Researcher: A lone cysteine sits at the end of a helix in this target, right beside an isoleucine. The protein is a response regulator receiver from Nostocales, possibly just one domain of it, and the binder is a 78-residue minibinder.

The target sequence is: MNKIYGSHNFENVNLSDDTKDLDILPELTILVVDDDENMRLSLTDIFEICGIKVMTASNALEAFDLVEKFKLDLLISDINMPGENGYWLIEQIRKITSPKKSEIPAIAYTGNTEANAQKKALASGFQTYIQKPSKIQHLLTEVTKLLKFSQKLPGN

The starting design is: PPRRRRWRIRRIYRRLPRRSPLLAILFRHLMRRNPQSIDEFLEELLDKLEAAEDDDDDDDDFDEEIFRIFIRFFRALR

Predicted structure:
Amino acid sequence: MNKIYGSHNFENVNLSDDTKDLDILPELTILVVDDDENMRLSLTDIFEICGIKVMTASNALEAFDLVEKFKLDLLISDINMPGENGYWLIEQIRKITSPKKSEIPAIAYTGNTEANAQKKALASGFQTYIQKPSKIQHLLTEVTKLLKFSQKLPGN
Amino acid sequence: PPRRRRWRIRRIYRRLPRRSPLLAILFRHLMRRNPQSIDEFLEELLDKLEAAEDDDDDDDDFDEEIFRIFIRFFRALR
């Protein structure tokens, strides 16, 4: 990791900016689940700039299979998908016996505008709800927070 | 030219972290990949940073514009 400028700036920059941990990422893998190919590609680009490996799935059944087969550090999933939806996906993941898989940090990233969508997503097992469209900075901030709380980042 | 490139890099590093620590991190990731269009990338980025210097605008809109520049040049690496 080549740090070209330090954190020694004494101006009142936001001290709680969790995204600084993205500079020193270990080998992390994020699963992105969305039936829209352009969304999968866009999110892949964002995370790969950060040096994060991305796996993708176009539906809930494919996503569940990947969670069972691979070591994944964070899930980002749409809710409204053909077939099984994101609520079903996270509920099945939370039922997996292995805590390493069932406790995966999960973000619902969706265009759902229903008034209860956030409450329902959290009740289903997501930790964070982000409504599309979202600023890239907001998405990366929430990803970093969850990775830090799950101890996937070295800053603990 | 290497001298002009170094000068642009210094000016970006002075400005970018003060606006967004996240953007500074992403800039470092891109620089490690050594993009073939590096001079064009640095010039465009510095122009945007200098144009916003006297601006008290919403940082979110500016940050998103810079993210789009980063993504465009990242895709050119592929």

How do they meet?

Modeller: All structures and binding outcomes here are computed, from assessing modelled interfaces, and none is measured. That cysteine and isoleucine are the target's C50 and I49, and the binder's second helix lies over them. Its fourth helix runs from target K135 and I136 across to the acidic D45 and E48.

Researcher: What does R33V do? Binder R33, in the second helix, hydrogen bonds to the backbone of target E48.

Modeller: The mutant is less likely to bind, by the model, and is not kept. No reliable pose emerges. Valine's side chain cannot donate a hydrogen bond, which may matter in this starting arrangement.

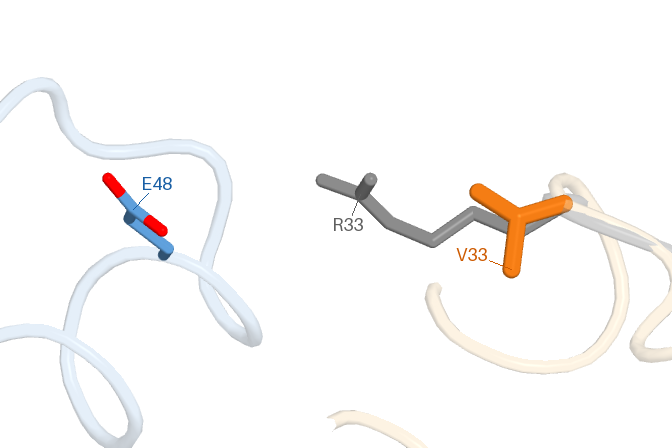
R33V is shown near target E48, with the old side chain gray, the new one orange and target residues blue, as in all the close-ups. Only one of the repeated predictions is pictured each time, with dashes for its possible hydrogen bonds; the discussion ignores those that don't recur across predictions.

Researcher: Take S20Y+D61Y+I71R. Binder S20, in a loop, grazes target Q137. In the fourth helix, D61 has no lasting contact and I71 rests against target D45.

Modeller: The model finds this one much less likely to bind and cannot place it with confidence. Arginine might seem to suit D45, but it also puts a charge near the target's nonpolar I46 and I49. With the tyrosines arriving too, the cause is unresolved.

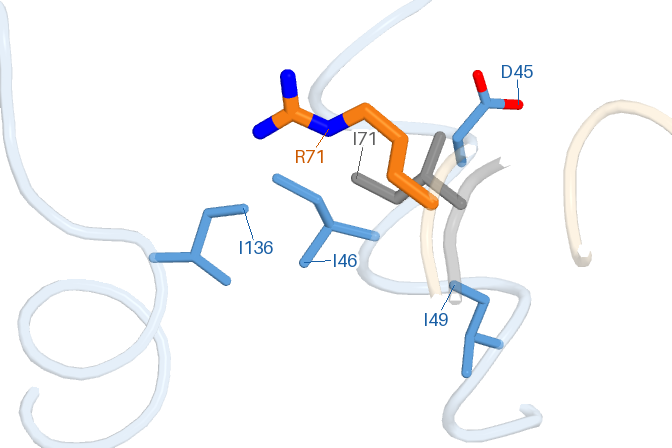
I71R, laid onto the earlier pose, is shown with target D45, I46, I49 and I136.

Researcher: And P17W? That proline, in the binder's first helix, has no steady partner on the target.

Modeller: It is about as likely to bind as before, by the model, so the starting design stays. The pose shifts, the tryptophan leans on target N14, and binder E64 gains a hydrogen bond to the backbone of target Q137. Added contacts evidently need not improve a prediction.

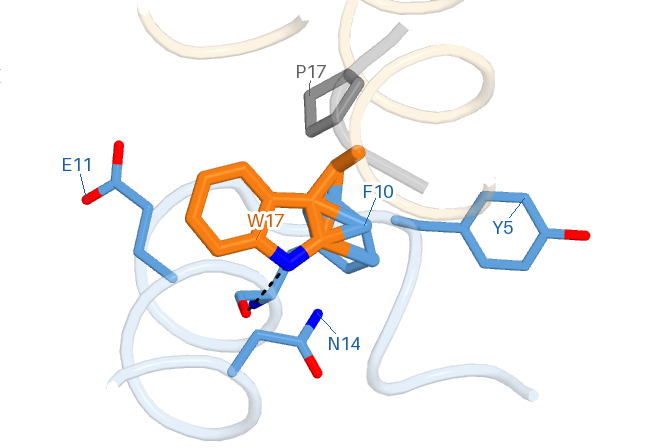
P17W is shown with target Y5, F10, E11 and N14.

Researcher: What about P17F+R32F+R78Y? Besides that proline, it replaces binder R32, which brushes target M1, N2 and D23, and the terminal R78, which forms salt bridges with target D45 and E48.

Modeller: Binding becomes far less likely in the model, with no dependable pose. Losing the positive charge opposite those acids is a plausible cause, though the substitutions cannot be separated.

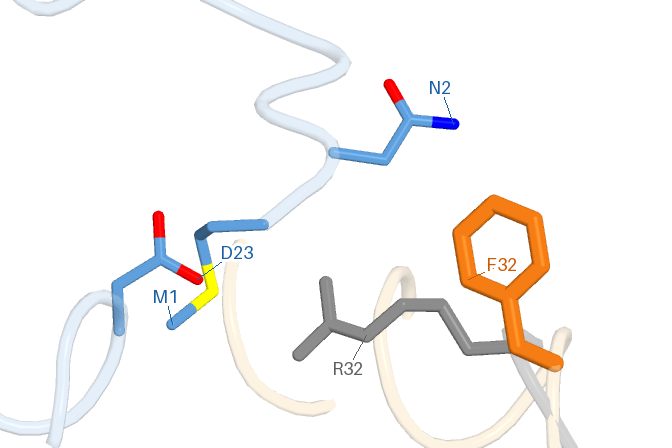
R32F, laid onto the earlier pose, is shown with target M1, N2 and D23.

Researcher: How does R33G fare? It again removes the arginine that bonds to the backbone of target E48.

Modeller: Like the valine mutant, it is less likely to bind, by the model, and its placement is uncertain. Both lack the long hydrogen-bond donor, and both residues are poorer helix formers than arginine. Either could contribute.

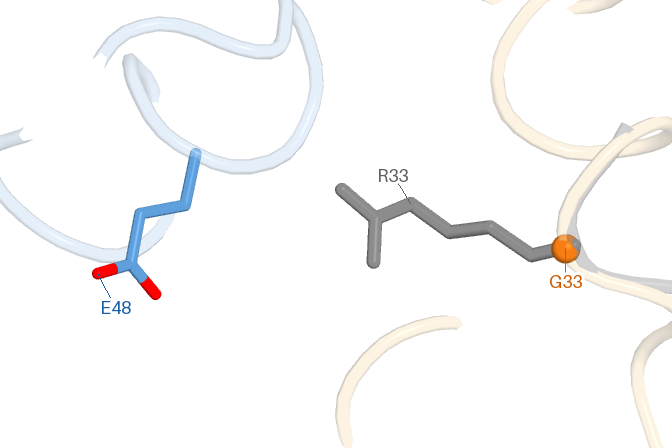
R33G, laid onto the earlier pose, is shown with target E48.

Researcher: Consider I25E+E64N+F67W. Binder I25, in the second helix, sits against target T19 and L22. In the fourth, E64 lies on target K135 and I136 and bonds to the I136 backbone, while F67 also touches I136.

Modeller: By the model, this mutant is less likely to bind. It has no trustworthy pose, so any reason is inference. It charges a nonpolar contact, removes an acid beside a lysine and enlarges a packed ring, all at once.

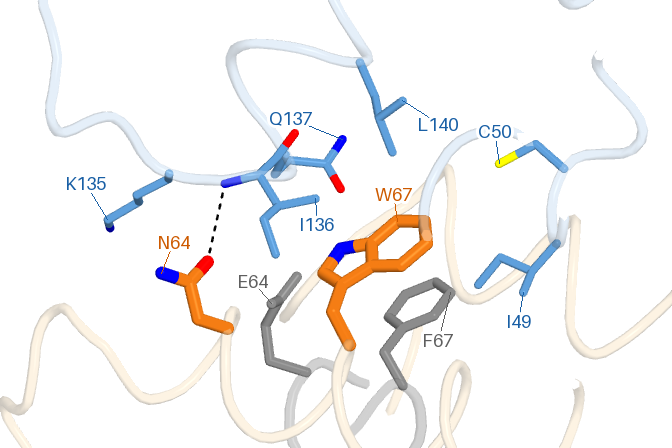
F67W and E64N are shown with target I49, C50, K135, I136, Q137 and L140.

Researcher: What happens with P17K, at the binder proline that lacks a steady contact?

Modeller: This one is more likely to bind, by the model, and becomes the best design so far. The pose shifts, yet the lysine only skims target L15, so its contacts explain little. Positive charge may suit the nearby acidic stretch of the target. Removing proline seems insufficient by itself, since tryptophan gives no gain.

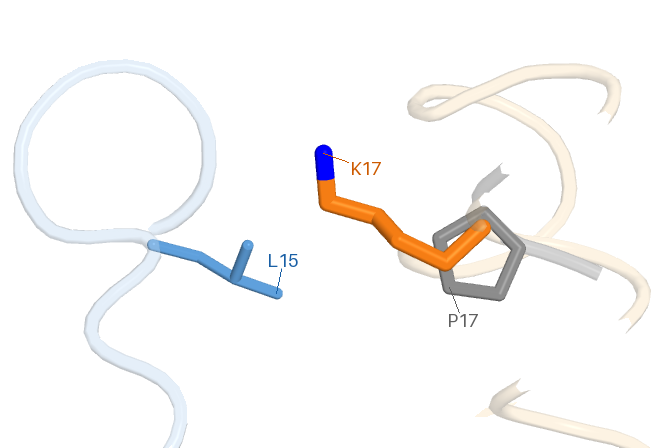
P17K is shown with target L15, the old binder laid onto the new pose.

Researcher: With K17 in place, what of R33M+I71P+R75F? Binder R33 bonds to the backbone of target E48, I71 touches target D45, and R75, in the fourth helix, both packs on D45 and forms a salt bridge with it.

Modeller: The model rates it less likely to bind than the best design so far. The binder sits differently, with M33 just reaching target F10, F75 just reaching target S42, and P71 making no steady contact. Proline may distort the fourth helix, and neither arginine's polar interaction survives.

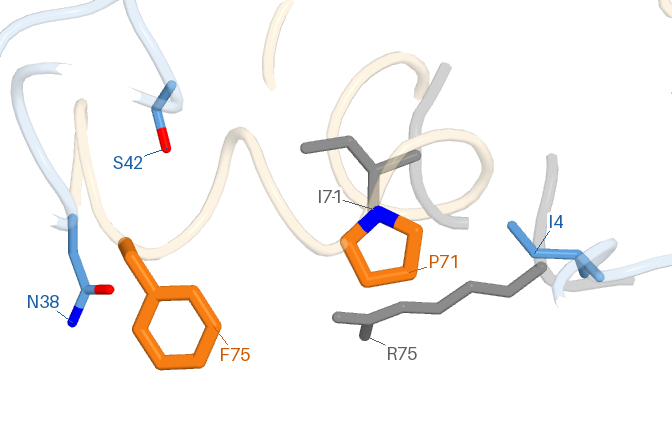
R75F and I71P are shown with target I4, N38 and S42, the old binder laid onto the new pose.

Researcher: And R75F alone, replacing the arginine paired with target D45?

Modeller: It is much less likely to bind, by the model, and no convincing pose remains. Here the substitution is isolated. A phenyl ring cannot pair with a carboxylate, so the salt bridge probably matters. The contacts do not explain why the preceding mutant suffers less.

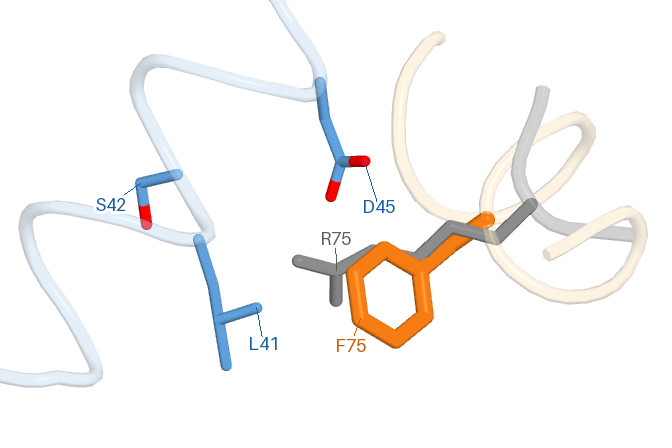
R75F, laid onto the earlier pose, is shown with target L41, S42 and D45.

Researcher: How about L22M+F74Y? The binder's L22, in the second helix, lies against target Q137 and L140. Its F74, in the fourth, covers target D45, E48 and I49.

Modeller: The pair makes binding more likely in the model, and both are carried forward. Binder M22 packs against the target's L22 and L140. Y74 keeps the ring's contacts and adds a hydrogen bond to target E48. Elsewhere, binder R32 meets target F10, and binder R78 loses its salt bridge to E48. Tyrosine seems suited to a border between nonpolar and acidic surface, but methionine may share the credit.

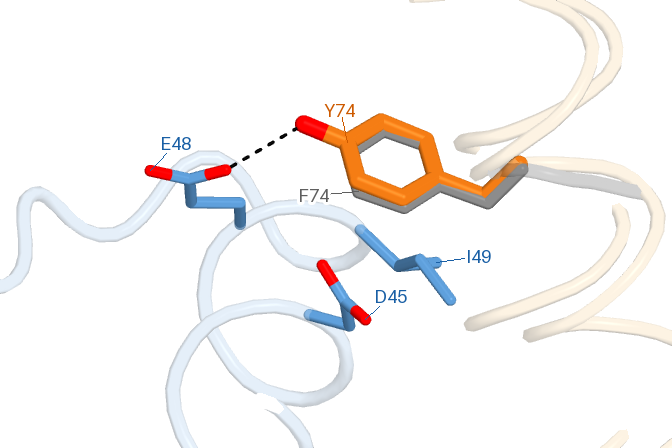
F74Y is shown with target D45, E48 and I49, the old binder laid onto the new pose.

Researcher: What does E64D do? Binder E64 now rests on target K135 and I136 and bonds to the backbone of I136 and Q137.

Modeller: The mutant is less likely to bind, by the model, so glutamate stays. Aspartate keeps the K135 contact and the I136 hydrogen bond, but loses the I136 packing and the Q137 bond. Binder R28 and R32 also come off target D23 and F10. In this pose, the shorter side chain may lack reach.

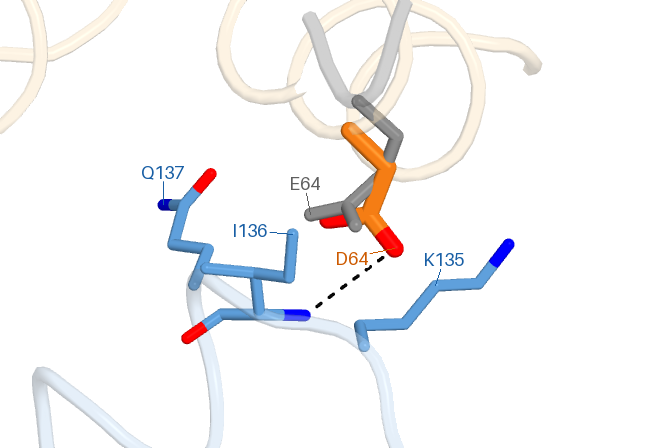
E64D is shown with target K135, I136 and Q137.

Researcher: Take R3Q+I38R+R75N. Binder R3 and I38, in the first and third helices, have no regular target contact, while R75 pairs with target D45.

Modeller: The model judges this far less likely to bind and gives no firm pose. Asparagine is polar but short and neutral, so it cannot replace the salt bridge. That agrees with R75F, although the other substitutions could also do harm.

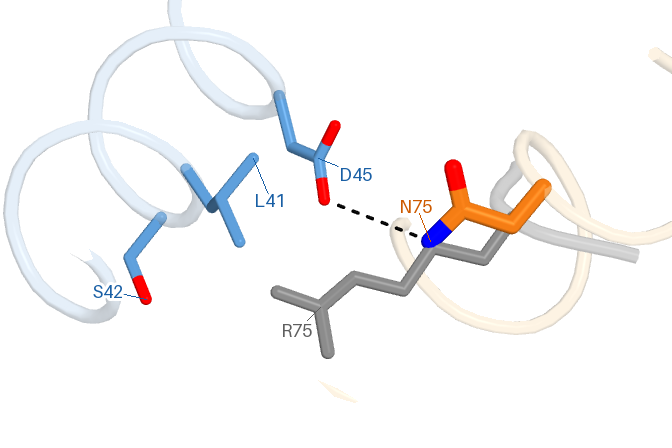
R75N is shown with target L41, S42 and D45.

Researcher: And P1M+R10T+L26G? Binder P1 has no steady contact, R10 in the first helix grazes target V13, and L26 in the second packs against target I49 and C50.

Modeller: It is more likely to bind, by the model, and takes over as the best design so far. Binder M1 stays free, T10 brushes target D18, and G26 hardly reaches target I49. The pose shifts, bringing binder M22 onto target C50, binder R6 onto target V13 and binder Y13 onto target T19.

Some contacts go: binder H29 leaves C50, and binder R33 and E64 lose their bonds to the backbones of target E48 and Q137, respectively. The R33 bond thus appears dispensable in this arrangement. Removing leucine's bulk may let the helices settle differently, but no mutant tests that alone.

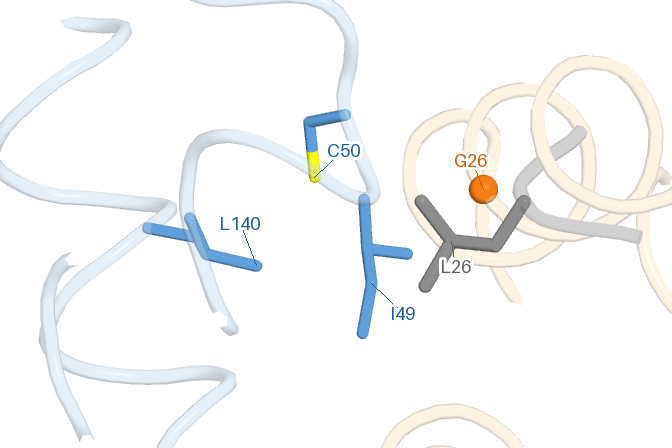
L26G is shown with target I49, C50 and L140.

Researcher: What about I71V? Binder I71 now lies against target I49.

Modeller: Binding is less likely, according to the model, and isoleucine is retained. Valine still touches I49, but binder F67 loses contact with target I46 and I49. The extra carbon of isoleucine may help keep that neighbouring ring seated.

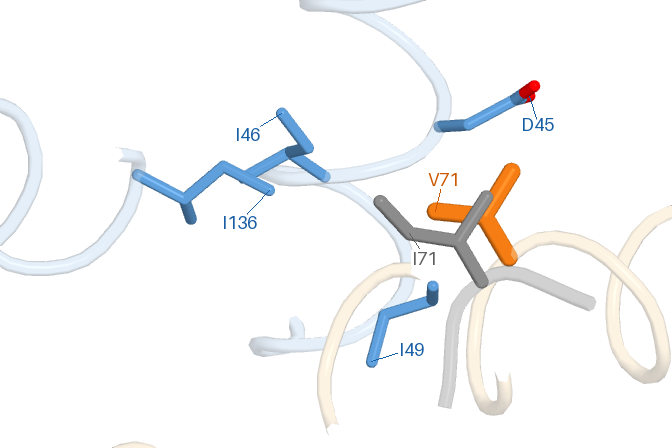
I71V is shown with target D45, I46, I49 and I136.

Researcher: How does E64D fare on this design? Here binder E64 touches target K135 and I136, with its hydrogen bond going to the I136 backbone.

Modeller: This time the mutant is more likely to bind, by the model, and aspartate is kept. It preserves those contacts and also bonds to the backbone of target Q137, though binder R6 leaves target N12 and V13. In both comparisons, the favored acid is the one that reaches Q137 as well as I136. The preferred length probably depends on the pose.

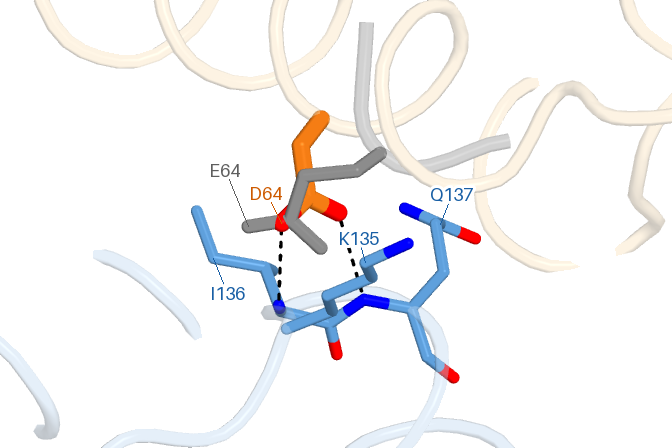
E64D is shown with target K135, I136 and Q137.

Researcher: Consider P21S+H29N+M31V, all in the binder's second helix. P21 and M31 have no lasting contacts. H29 bonds to the backbone of target E48 and lies against target I49 and G51.

Modeller: The model makes this more likely to bind, so it is the best design so far. S21 and V31 have no steady partners either. N29 bonds to the backbone of target I49, and binder L30 loses its contact with that residue. A small amide may suit the exposed carbonyls at the end of the target helix, though the other substitutions could help through the binder's fold.

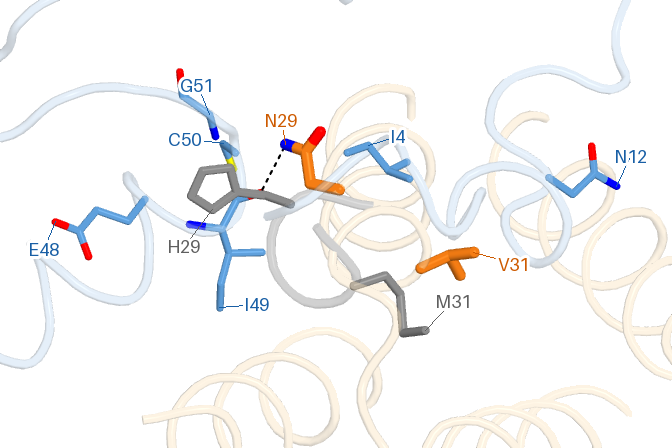
H29N and M31V are shown with target I4, N12, E48, I49, C50 and G51.

Researcher: And L77I? Binder L77, in the fourth helix, has no steady target contact.

Modeller: It is about equally likely to bind, by the model, and leucine stays. Isoleucine finds no partner either, as might be expected for a conservative swap away from the interface.

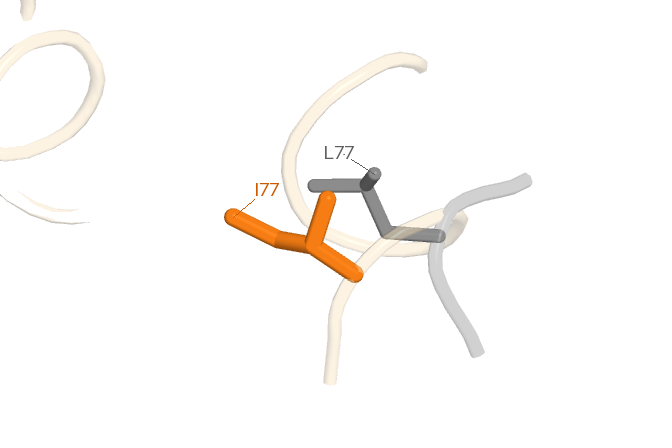
L77I is shown with no target residue close enough to draw.

Researcher: Which design is best overall?

Modeller: The one carrying P1M+R10T+P17K+P21S+L22M+L26G+H29N+M31V+E64D+F74Y. By the model, it is far more likely to bind than the start, and its interface is predicted with confidence.

Its sequence is: MPRRRRWRITRIYRRLKRRSSMLAIGFRNLVRRNPQSIDEFLEELLDKLEAAEDDDDDDDDFDDEIFRIFIRFYRALR

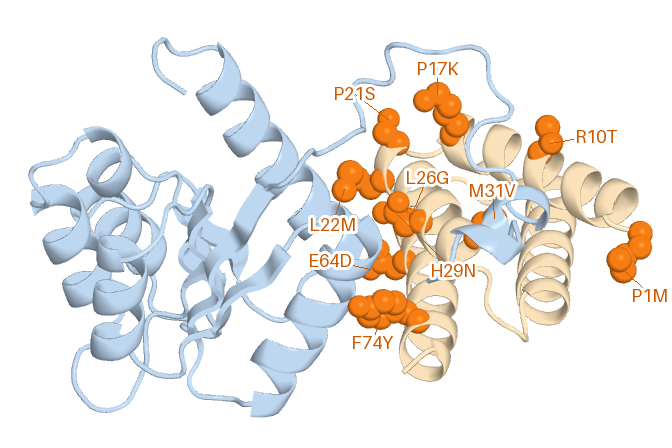
The final complex is shown with the target pale blue, the binder pale orange and the side chains that differ from the start as orange spheres.

Researcher: So what does this target want from a binder?

Modeller: The predictions favor a nonpolar centre with well-placed polar edges. Binder F67 spans target I46, I49, C50, I136 and L140. Binder M22 and I25 cover C50, while F70 and I71 cover I49. Nearby, glycine at binder position 26 and the backbone-bonding N29 belong to favored combinations, as does the more peripheral K17, which helps on its own.

At the acidic edge, the predictions favor binder R75 and R78 against target D45, with Y74 bonding to target E48. The opposite edge takes acids: binder D60 and D61 by target K135, and D64 against the backbone of target I136 and Q137, with binder S20 also bonding to Q137.

They argue against replacing R75 with a neutral residue, shrinking I71, or assuming that an acid of the same length suits position 64 in every pose.